Edits to an antibody Fv against a cotton lipid-transfer protein

An asparagine in the first helix of the target, a non-specific lipid-transfer protein from Gossypium hirsutum, lay at the centre of the site, where two heavy-chain loops met. All structures and binding outcomes described here were predicted computationally rather than measured.

Target sequence: AVTSGQVTNSLAPCINYLRGSGAGAVPPGCCTGIKSLNSAAQTTPVRQAACRCIKSAAAGITGINFGLASGLPGKCGVNIPYKISPSTDCNSVK

Starting Fv: VH: EVQLVQSGAEVKKPGASVKVSCKASGYNIKKYITHWVRQAPGQGLEWIGGINAESDFTVYRRKFQGRVTMTADTSTSTVYMELSSLRSEDTAVYYCARLDDDSSLGVWGQGTLVTVSS VL: DVQVTQSPSSLSASVGDRVTITCRSSQSISDDDGNNELSWYLHKPGKAPQLLIYEASNRASGVPDRFSGSGSGTDFTLTISSLQPEDFATYYCMQLGFARATFGQGTKVEIK

Folding the sequences together gives this model.
């Protein structure tokens, strides 16, 4: 299972990038964290749990640019099958 | 062995600042948020904030925003918390703790007593 | 911010008693995917806090079987099934949001 502690520790390196303009490089720890979470989320229930933690994080942190958030997995070479936003329906994630 | 070892007790006057160190061993501080928690005499545990050492992402409890600064030195595996404009009510034992992936604080420093008195 | 309220603030009990402490979060902590981000700590003067229960119901390594946790959503319970002299301490629940932690105000357990 993926916990919110795991999501927090993995994605904390991304937050300053996501609050910025996106002009600079993605921090290496951010991509490492995204890849680690992607590897851990191998079943539909686990992907849904991760989705809920990410959505909760997105709601709890002001200034997140969701355009940057949506593009971030791709910049890290990870394909995520849903859009990262406060409105994402985590129950529909496959 | 995973450990957090904090700097020694401090005595400060009101209006001064204090900087407490928290040295980690047995793990990579870039991978886990380090939180700071304090307990004033007769009071409960109070969360102060946390830091990710790789990106310097910080989050502070609103009460401390503007008075607290958390920093890290990854080359020495050390996290710091600096609290400025000290008041007598800042007298407390200050703890660092690691956020584990199970969403708990399982590893704690031994605590640092900060006494603020005139 | 999430608010976390413990009850009672203090209690007195005898060795061998069953003790129950409750913790209520102002926001539901999801249980439909198995993520319960509430933990319980024991704290004695002069010592660092000690993790007892993580993810609402899992005992940390080395924690005696008499400690158990339960609950989901907004309501959580720590139970000490048979109070021992060494259990005289203050107990805290903690809820984790993303990167933010919130402690309950504590429950002091005194032995009669």
């Amino acid at each position: 299972a993926v916990t919110s502690g795991q999501v927090t520790n993995s994605l904390a390196p991304c937050i300053n990038y996501l609050r910025g303009s996106g002009a600079g490089a993605v921090p290496p720890g951010c991509c490492t964290g995204i890849k680690s979470l992607n590897s851990a989320a191998q079943t539909t229930p686990v992907r849904q749990a991760a989705c809920r933690c990410i959505k909760s994080a997105a709601a709890g942190i002001t200034g997140i640019n969701f355009g940057l958030a949506s593009g971030l997995p791709g910049k890290c070479g990870v394909n995520i099958p849903y859009k990262i936003s406060p409105s994402t329906d985590c129950n529909s994630v496959k | 062995e995973v450990q957090l070892v904090q700097s020694g007790a401090e005595v400060k006057k009101p209006g001064a600042s204090v900087k407490v160190s928290c040295k980690a061993s047995g793990y990579n501080i870039k991978k886990y948020i380090t939180h700071w928690v304090r307990q004033a005499p007769g009071q409960g545990l109070e969360w102060i904030g946390g830091i990710n050492a790789e990106s310097d992402f910080t989050v502070y409890r609103r009460k401390f925003q503007g008075r607290v600064t958390m920093t890290a030195d990854t080359s020495t595996s050390t996290v710091y918390m600096e609290l400025s404009s000290l008041r007598s009510e800042d007298t407390a034992v200050y703890y660092c703790a690691r956020l584990d992936d199970d969403s708990s604080l399982g590893v704690w420093g031994q605590g640092t007593l900060v006494t603020v008195s005139s | 911010d999430v608010q976390v309220t413990q009850s009672p603030s203090s209690l007195s009990a005898s060795v061998g008693d069953r003790v129950t402490i409750t913790c209520r979060s102002s926001q539901s902590i999801s249980d439909d995917d198995g993520n319960n981000e509430l933990s319980w700590y024991l704290h004695k003067p002069g010592k660092a806090p000690q993790l007892l229960i993580y993810e609402a119901s899992n005992r940390a390594s080395g924690v005696p079987d008499r400690f158990s946790g339960s609950g989901s959503g907004t309501d959580f319970t720590l139970t000490i099934s048979s109070l021992q002299p060494e259990d005289f301490a203050t107990y805290y629940c903690m809820q984790l949001g993303f990167a933010r932690a919130t402690f309950g105000q504590g429950t002091k357990v005194e032995i009669k």

Binder residues carry the prefix H: or L:, while target residues, such as that asparagine, Asn9, carry none. Numbering is sequential along each chain. Each round edited the baseline, the best design up to that point.

Round 1. H:Ser55Asn/L:Glu37Asp replaced a serine that touched Pro13 and hydrogen-bonded through its backbone to Asn16, and a glutamate resting against Ser4. Against the target, the pair made for a far worse predicted binder and was dropped. H:Asn55 bonded to the Pro13 backbone but lost Asn16, and the shorter L:Asp37 scarcely reached Ser4. Either loss may have mattered.

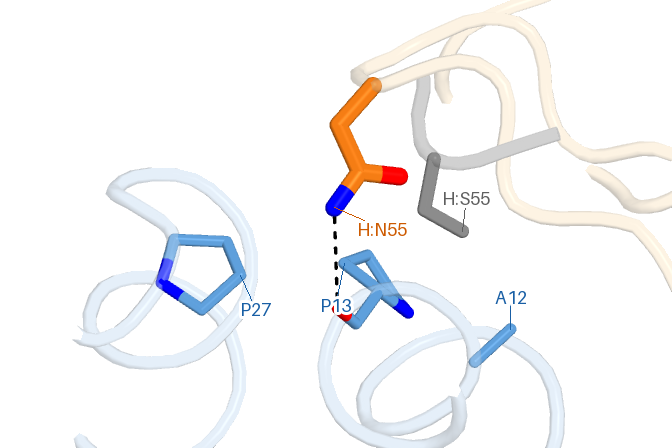
H:Ser55Asn beside Ala12, Pro13 and Pro27, with the old side chain gray, the new one orange and target residues blue. Throughout, dashed lines are the polar contacts of just the one model drawn; the discussion ignores those that don't recur across predictions.

Round 2. L:Ser30Gly/L:Asn35Asp changed two CDR-L1 residues, of which only the asparagine grazed the target, at Val2, Thr3 and Ala49. Under this variant, interaction was predicted to be favoured, and it became the baseline. Neither new residue made a lasting contact, although L:Phe98 gained one with Leu11. The contacts did not clearly explain the gain.

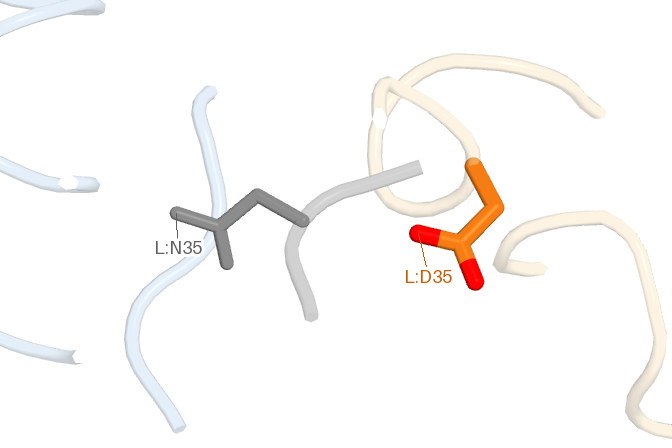
L:Asn35Asp, with the old binder laid onto the new pose and no target residue near enough to draw.

Round 3. H:Asn52Gln/H:Asp101Asn altered an asparagine lying against Ala12 and Pro13, and a CDR-H3 aspartate that bonded to Asn9 and, through its backbone, to Thr3 and Gln6. The edits left the Fv a stronger predicted binder and were kept. Those contacts persisted, H:Asn101 added a backbone bond with Gly5, and L:Asp35 engaged Ser4. A neutral amide may have suited this uncharged patch better than a carboxylate, but neither edit was tested alone.

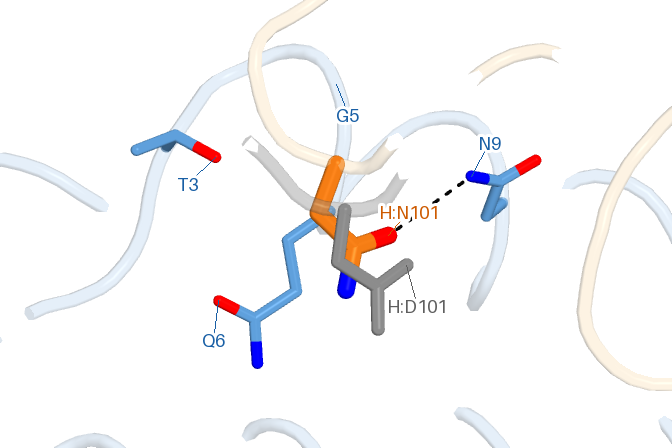
H:Asp101Asn with Thr3, Gly5, Gln6 and Asn9.

Round 4. H:Gln52Asn/H:Asp56Gly shortened the glutamine over Ala12 and Pro13 and removed a side chain that brushed Asn16. The variant was expected to bind less strongly and was discarded. Both positions kept their contacts, while L:Asp35 let go of Ser4. The shorter amide, or a CDR-H2 loosened by glycine, could have been responsible.

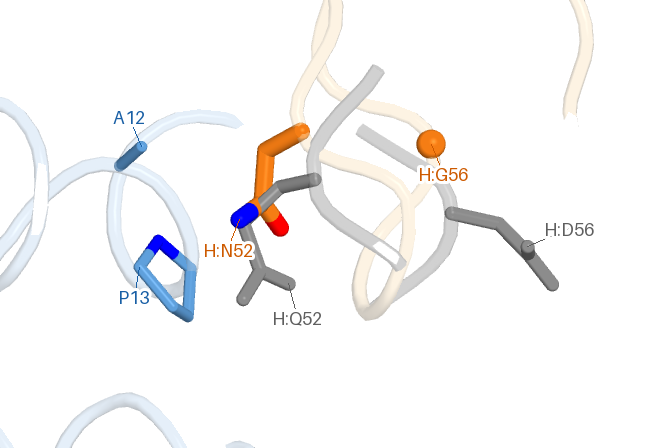
H:Gln52Asn/H:Asp56Gly with Ala12 and Pro13.

Round 5. H:Tyr32Arg/H:Phe57Val removed two aromatic rings, the first against Asn9 and the second against Ala12 and Ile15. This made for a much worse modelled binder, and the baseline stood. H:Arg32 hardly met Asn9, and H:Val57 lay against Pro13, Ile15 and Asn16. Losing broad ring surfaces along the helix was a plausible cause.

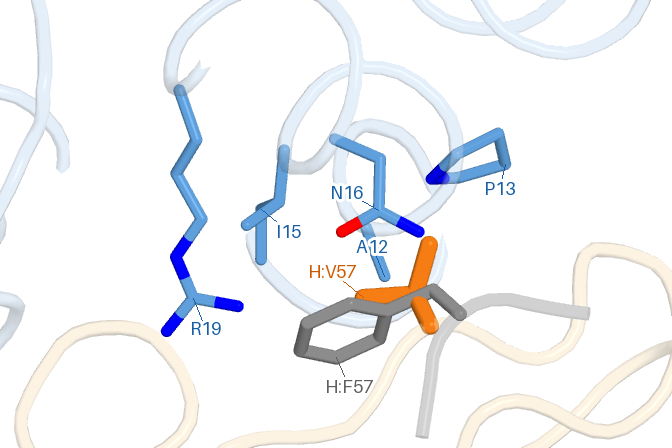
H:Phe57Val with Ala12, Pro13, Ile15, Asn16 and Arg19.

Round 6. H:Lys31Thr/H:Gln52Trp exchanged a lysine that skimmed Asn9 and the glutamine over Ala12 and Pro13. Under this variant, the computed interaction was strongly disfavoured, and neither edit was retained. H:Trp52 met Thr8, Ala12 and Ile15, while H:Tyr32, H:Ile33 and H:Ser55 lost their packing against Asn9, Ala12 and Pro13, respectively. The bulky indole may have displaced its neighbours.

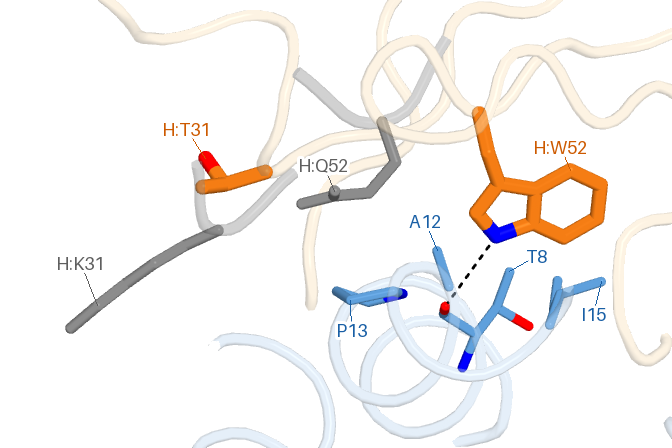
H:Lys31Thr/H:Gln52Trp with Thr8, Ala12, Pro13 and Ile15.

Round 7. H:Leu99Asp replaced a CDR-H3 leucine that covered Thr8 and Asn9 and bonded to Asn9 through its backbone. It left the Fv a far weaker predicted binder and was rejected. The aspartate held no stable contact, and Asn9 traded H:Tyr32 and H:Ile33 for bonds to H:Lys31 and H:Gln52. A charge was probably costly where a nonpolar side chain had fitted.

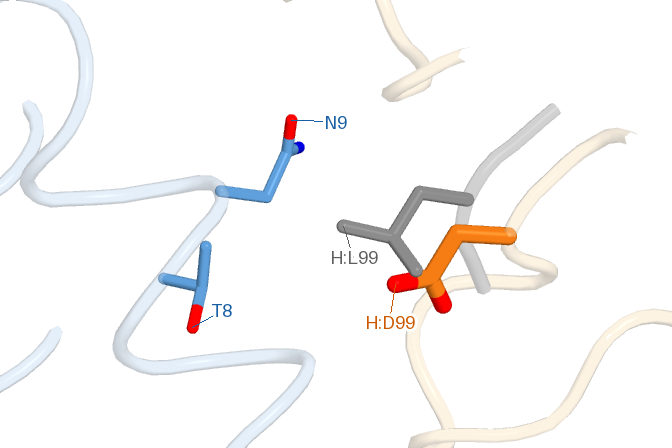
H:Leu99Asp with Thr8 and Asn9.

Round 8. H:Ile33Ser changed a CDR-H1 residue whose side chain met Ala12 and whose backbone bonded to Asn9. The variant was predicted to bind much less strongly and was set aside. Serine added a bond to Asn9 but gave up Ala12, and H:Tyr32 and H:Leu99 no longer pressed against Asn9. The extra hydrogen bond apparently could not repay the lost packing.

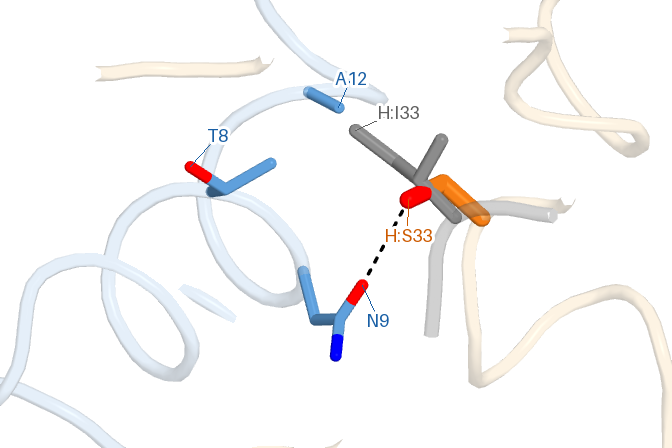
H:Ile33Ser with Thr8, Asn9 and Ala12.

Round 9. H:Tyr32Leu put an aliphatic side chain in place of the ring against Asn9. Against the target, it made for a far worse computed binder and was not kept. Leucine still touched Asn9, but H:Ile33 lost Ala12 and H:Leu99 lost its packing with Asn9. The ring may therefore have helped to position the surrounding residues.

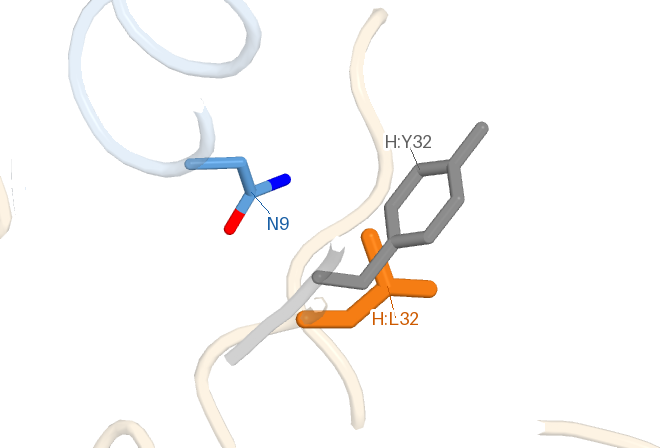
H:Tyr32Leu with Asn9.

Round 10. L:Gly34Glu/L:Phe98Tyr altered a glycine without lasting target contact and a CDR-L3 phenylalanine nestled among Thr8, Ala12, Ile15, Ala57 and Ile61. Interaction was predicted to be heavily disfavoured, so the baseline remained. L:Tyr98 reached only Ser56 and Ala57. The mostly nonpolar pocket probably accommodated a hydroxyl poorly, though the new glutamate could also have contributed.

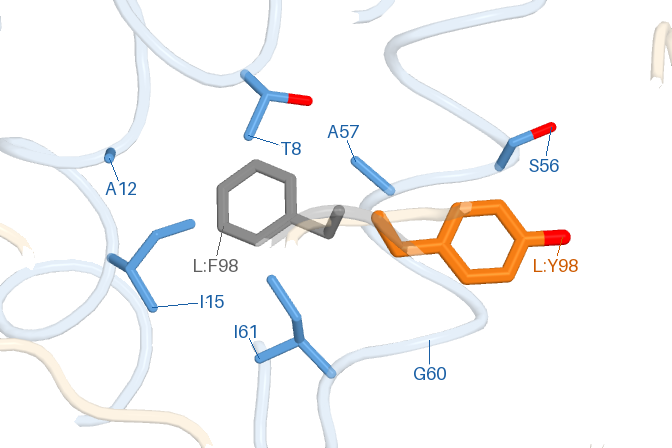
L:Phe98Tyr with Thr8, Ala12, Ile15, Ser56, Ala57, Gly60 and Ile61.

Round 11. H:Tyr32Ser/H:Gln52Leu replaced the ring on Asn9 and the amide over Ala12 and Pro13. The pair left the Fv a much weaker modelled binder and was dropped. H:Leu52 preserved both contacts, whereas H:Ser32 only grazed Asn9. This was consistent with a need for the tyrosine, without clearing the leucine.

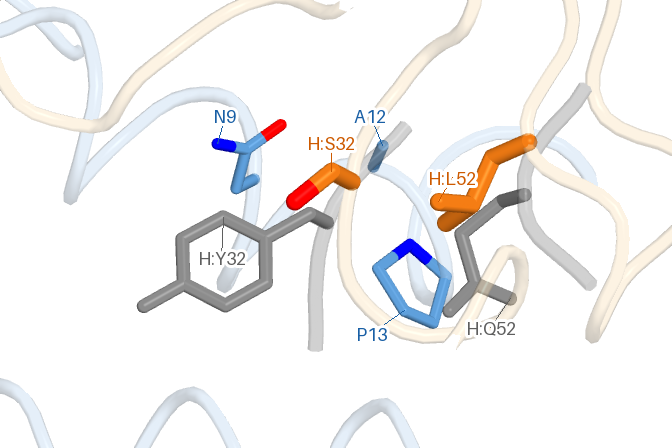
H:Tyr32Ser/H:Gln52Leu with Asn9, Ala12 and Pro13.

Round 12. H:Lys31Thr alone changed the lysine at the fringe of Asn9. The variant was expected to bind about as strongly as the baseline, which was retained. Threonine was just as peripheral, pointing to the tryptophan as the likely liability in round 6.

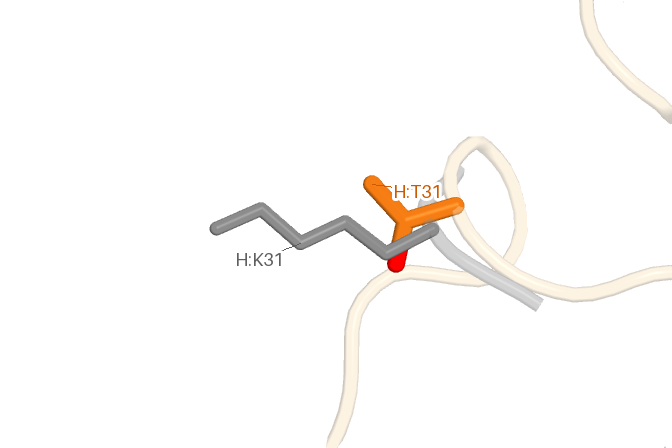
H:Lys31Thr, with no target residue near enough to draw.

Round 13. H:Lys31Leu/H:Ser103Asn changed the same lysine and a serine bonded to the Gly5 backbone. The edits made for an essentially unchanged predicted binder and were not carried forward. H:Leu31 stayed marginal, and H:Asn103 kept the bond while settling against Ser4 and Gly5. L:Asp35 and L:Glu37 lost their packing with Ser4, perhaps offsetting that gain.

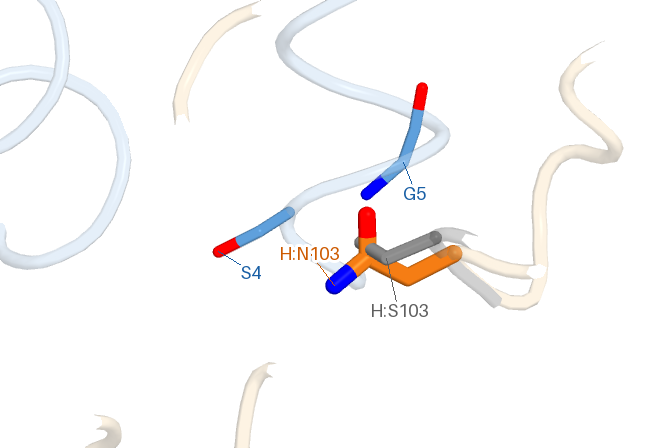
H:Ser103Asn with Ser4 and Gly5.

Round 14. L:Gly97Ser added a side chain beside L:Phe98, at a position with no persistent target contact. Under this variant, the modelled interaction was favoured, and it became the baseline. The serine merely brushed Gly60, but H:Glu54 gained contact with Pro28 and L:Asp35 a backbone bond to Ser4. The benefit may have been indirect, through a stiffer CDR-L3.

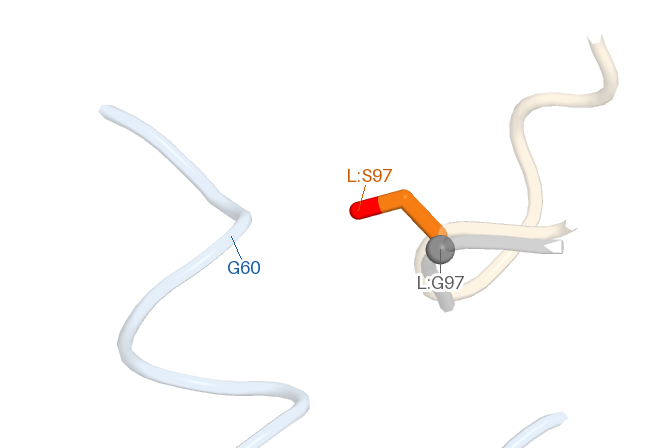
L:Gly97Ser with Gly60.

Round 15. H:Ile33Phe/H:Asn101Val replaced the isoleucine at Asn9 and Ala12, and the asparagine bonded to Thr3, Gly5, Gln6 and Asn9. The edits left the Fv a far weaker predicted binder and were discarded. H:Phe33 met Thr8 and Ala12, and H:Val101 retained the Thr3 bond and Gln6 packing. Both lost their bonds to Asn9, a likely source of the decline.

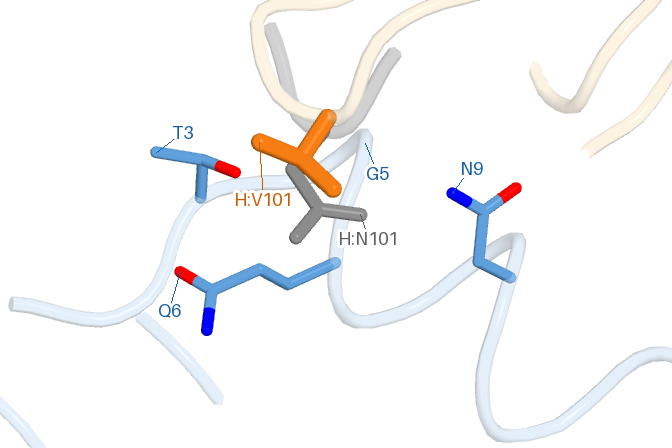
H:Asn101Val with Thr3, Gly5, Gln6 and Asn9.

The best design was the baseline from round 14, carrying H:Asn52Gln/H:Asp101Asn/L:Ser30Gly/L:Asn35Asp/L:Gly97Ser. It was predicted to bind far better than the starting Fv, and its interface was modelled with confidence.

Final Fv: VH: EVQLVQSGAEVKKPGASVKVSCKASGYNIKKYITHWVRQAPGQGLEWIGGIQAESDFTVYRRKFQGRVTMTADTSTSTVYMELSSLRSEDTAVYYCARLDNDSSLGVWGQGTLVTVSS VL: DVQVTQSPSSLSASVGDRVTITCRSSQSIGDDDGDNELSWYLHKPGKAPQLLIYEASNRASGVPDRFSGSGSGTDFTLTISSLQPEDFATYYCMQLSFARATFGQGTKVEIK

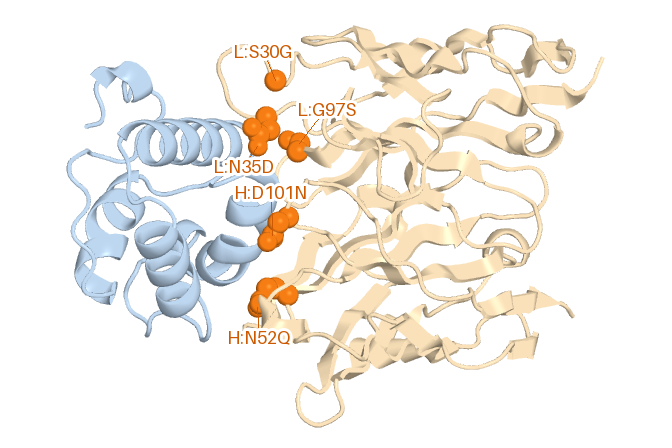
The final complex, with the target pale blue, the binder pale orange and side chains that differ from the start as orange spheres.

Overall, the predictions favoured a binder that surrounded Asn9 with close packing and hydrogen bonds. Single edits most clearly supported the aromatic H:Tyr32 and the aliphatic H:Ile33 and H:Leu99. Paired edits suggested neutral amides at H:Gln52 and H:Asn101, and phenylalanines at H:57 and L:98 over the nonpolar surface around Ala12 and Ile15. At the rim, serine was preferred to glycine at L:97, L:Gly30 and L:Asp35 helped as a pair, and H:31 and H:103 tolerated the changes tried. The predictions argued against making the nonpolar core positions polar or charged, crowding H:52 with a large ring, or trading packing for an extra hydrogen bond.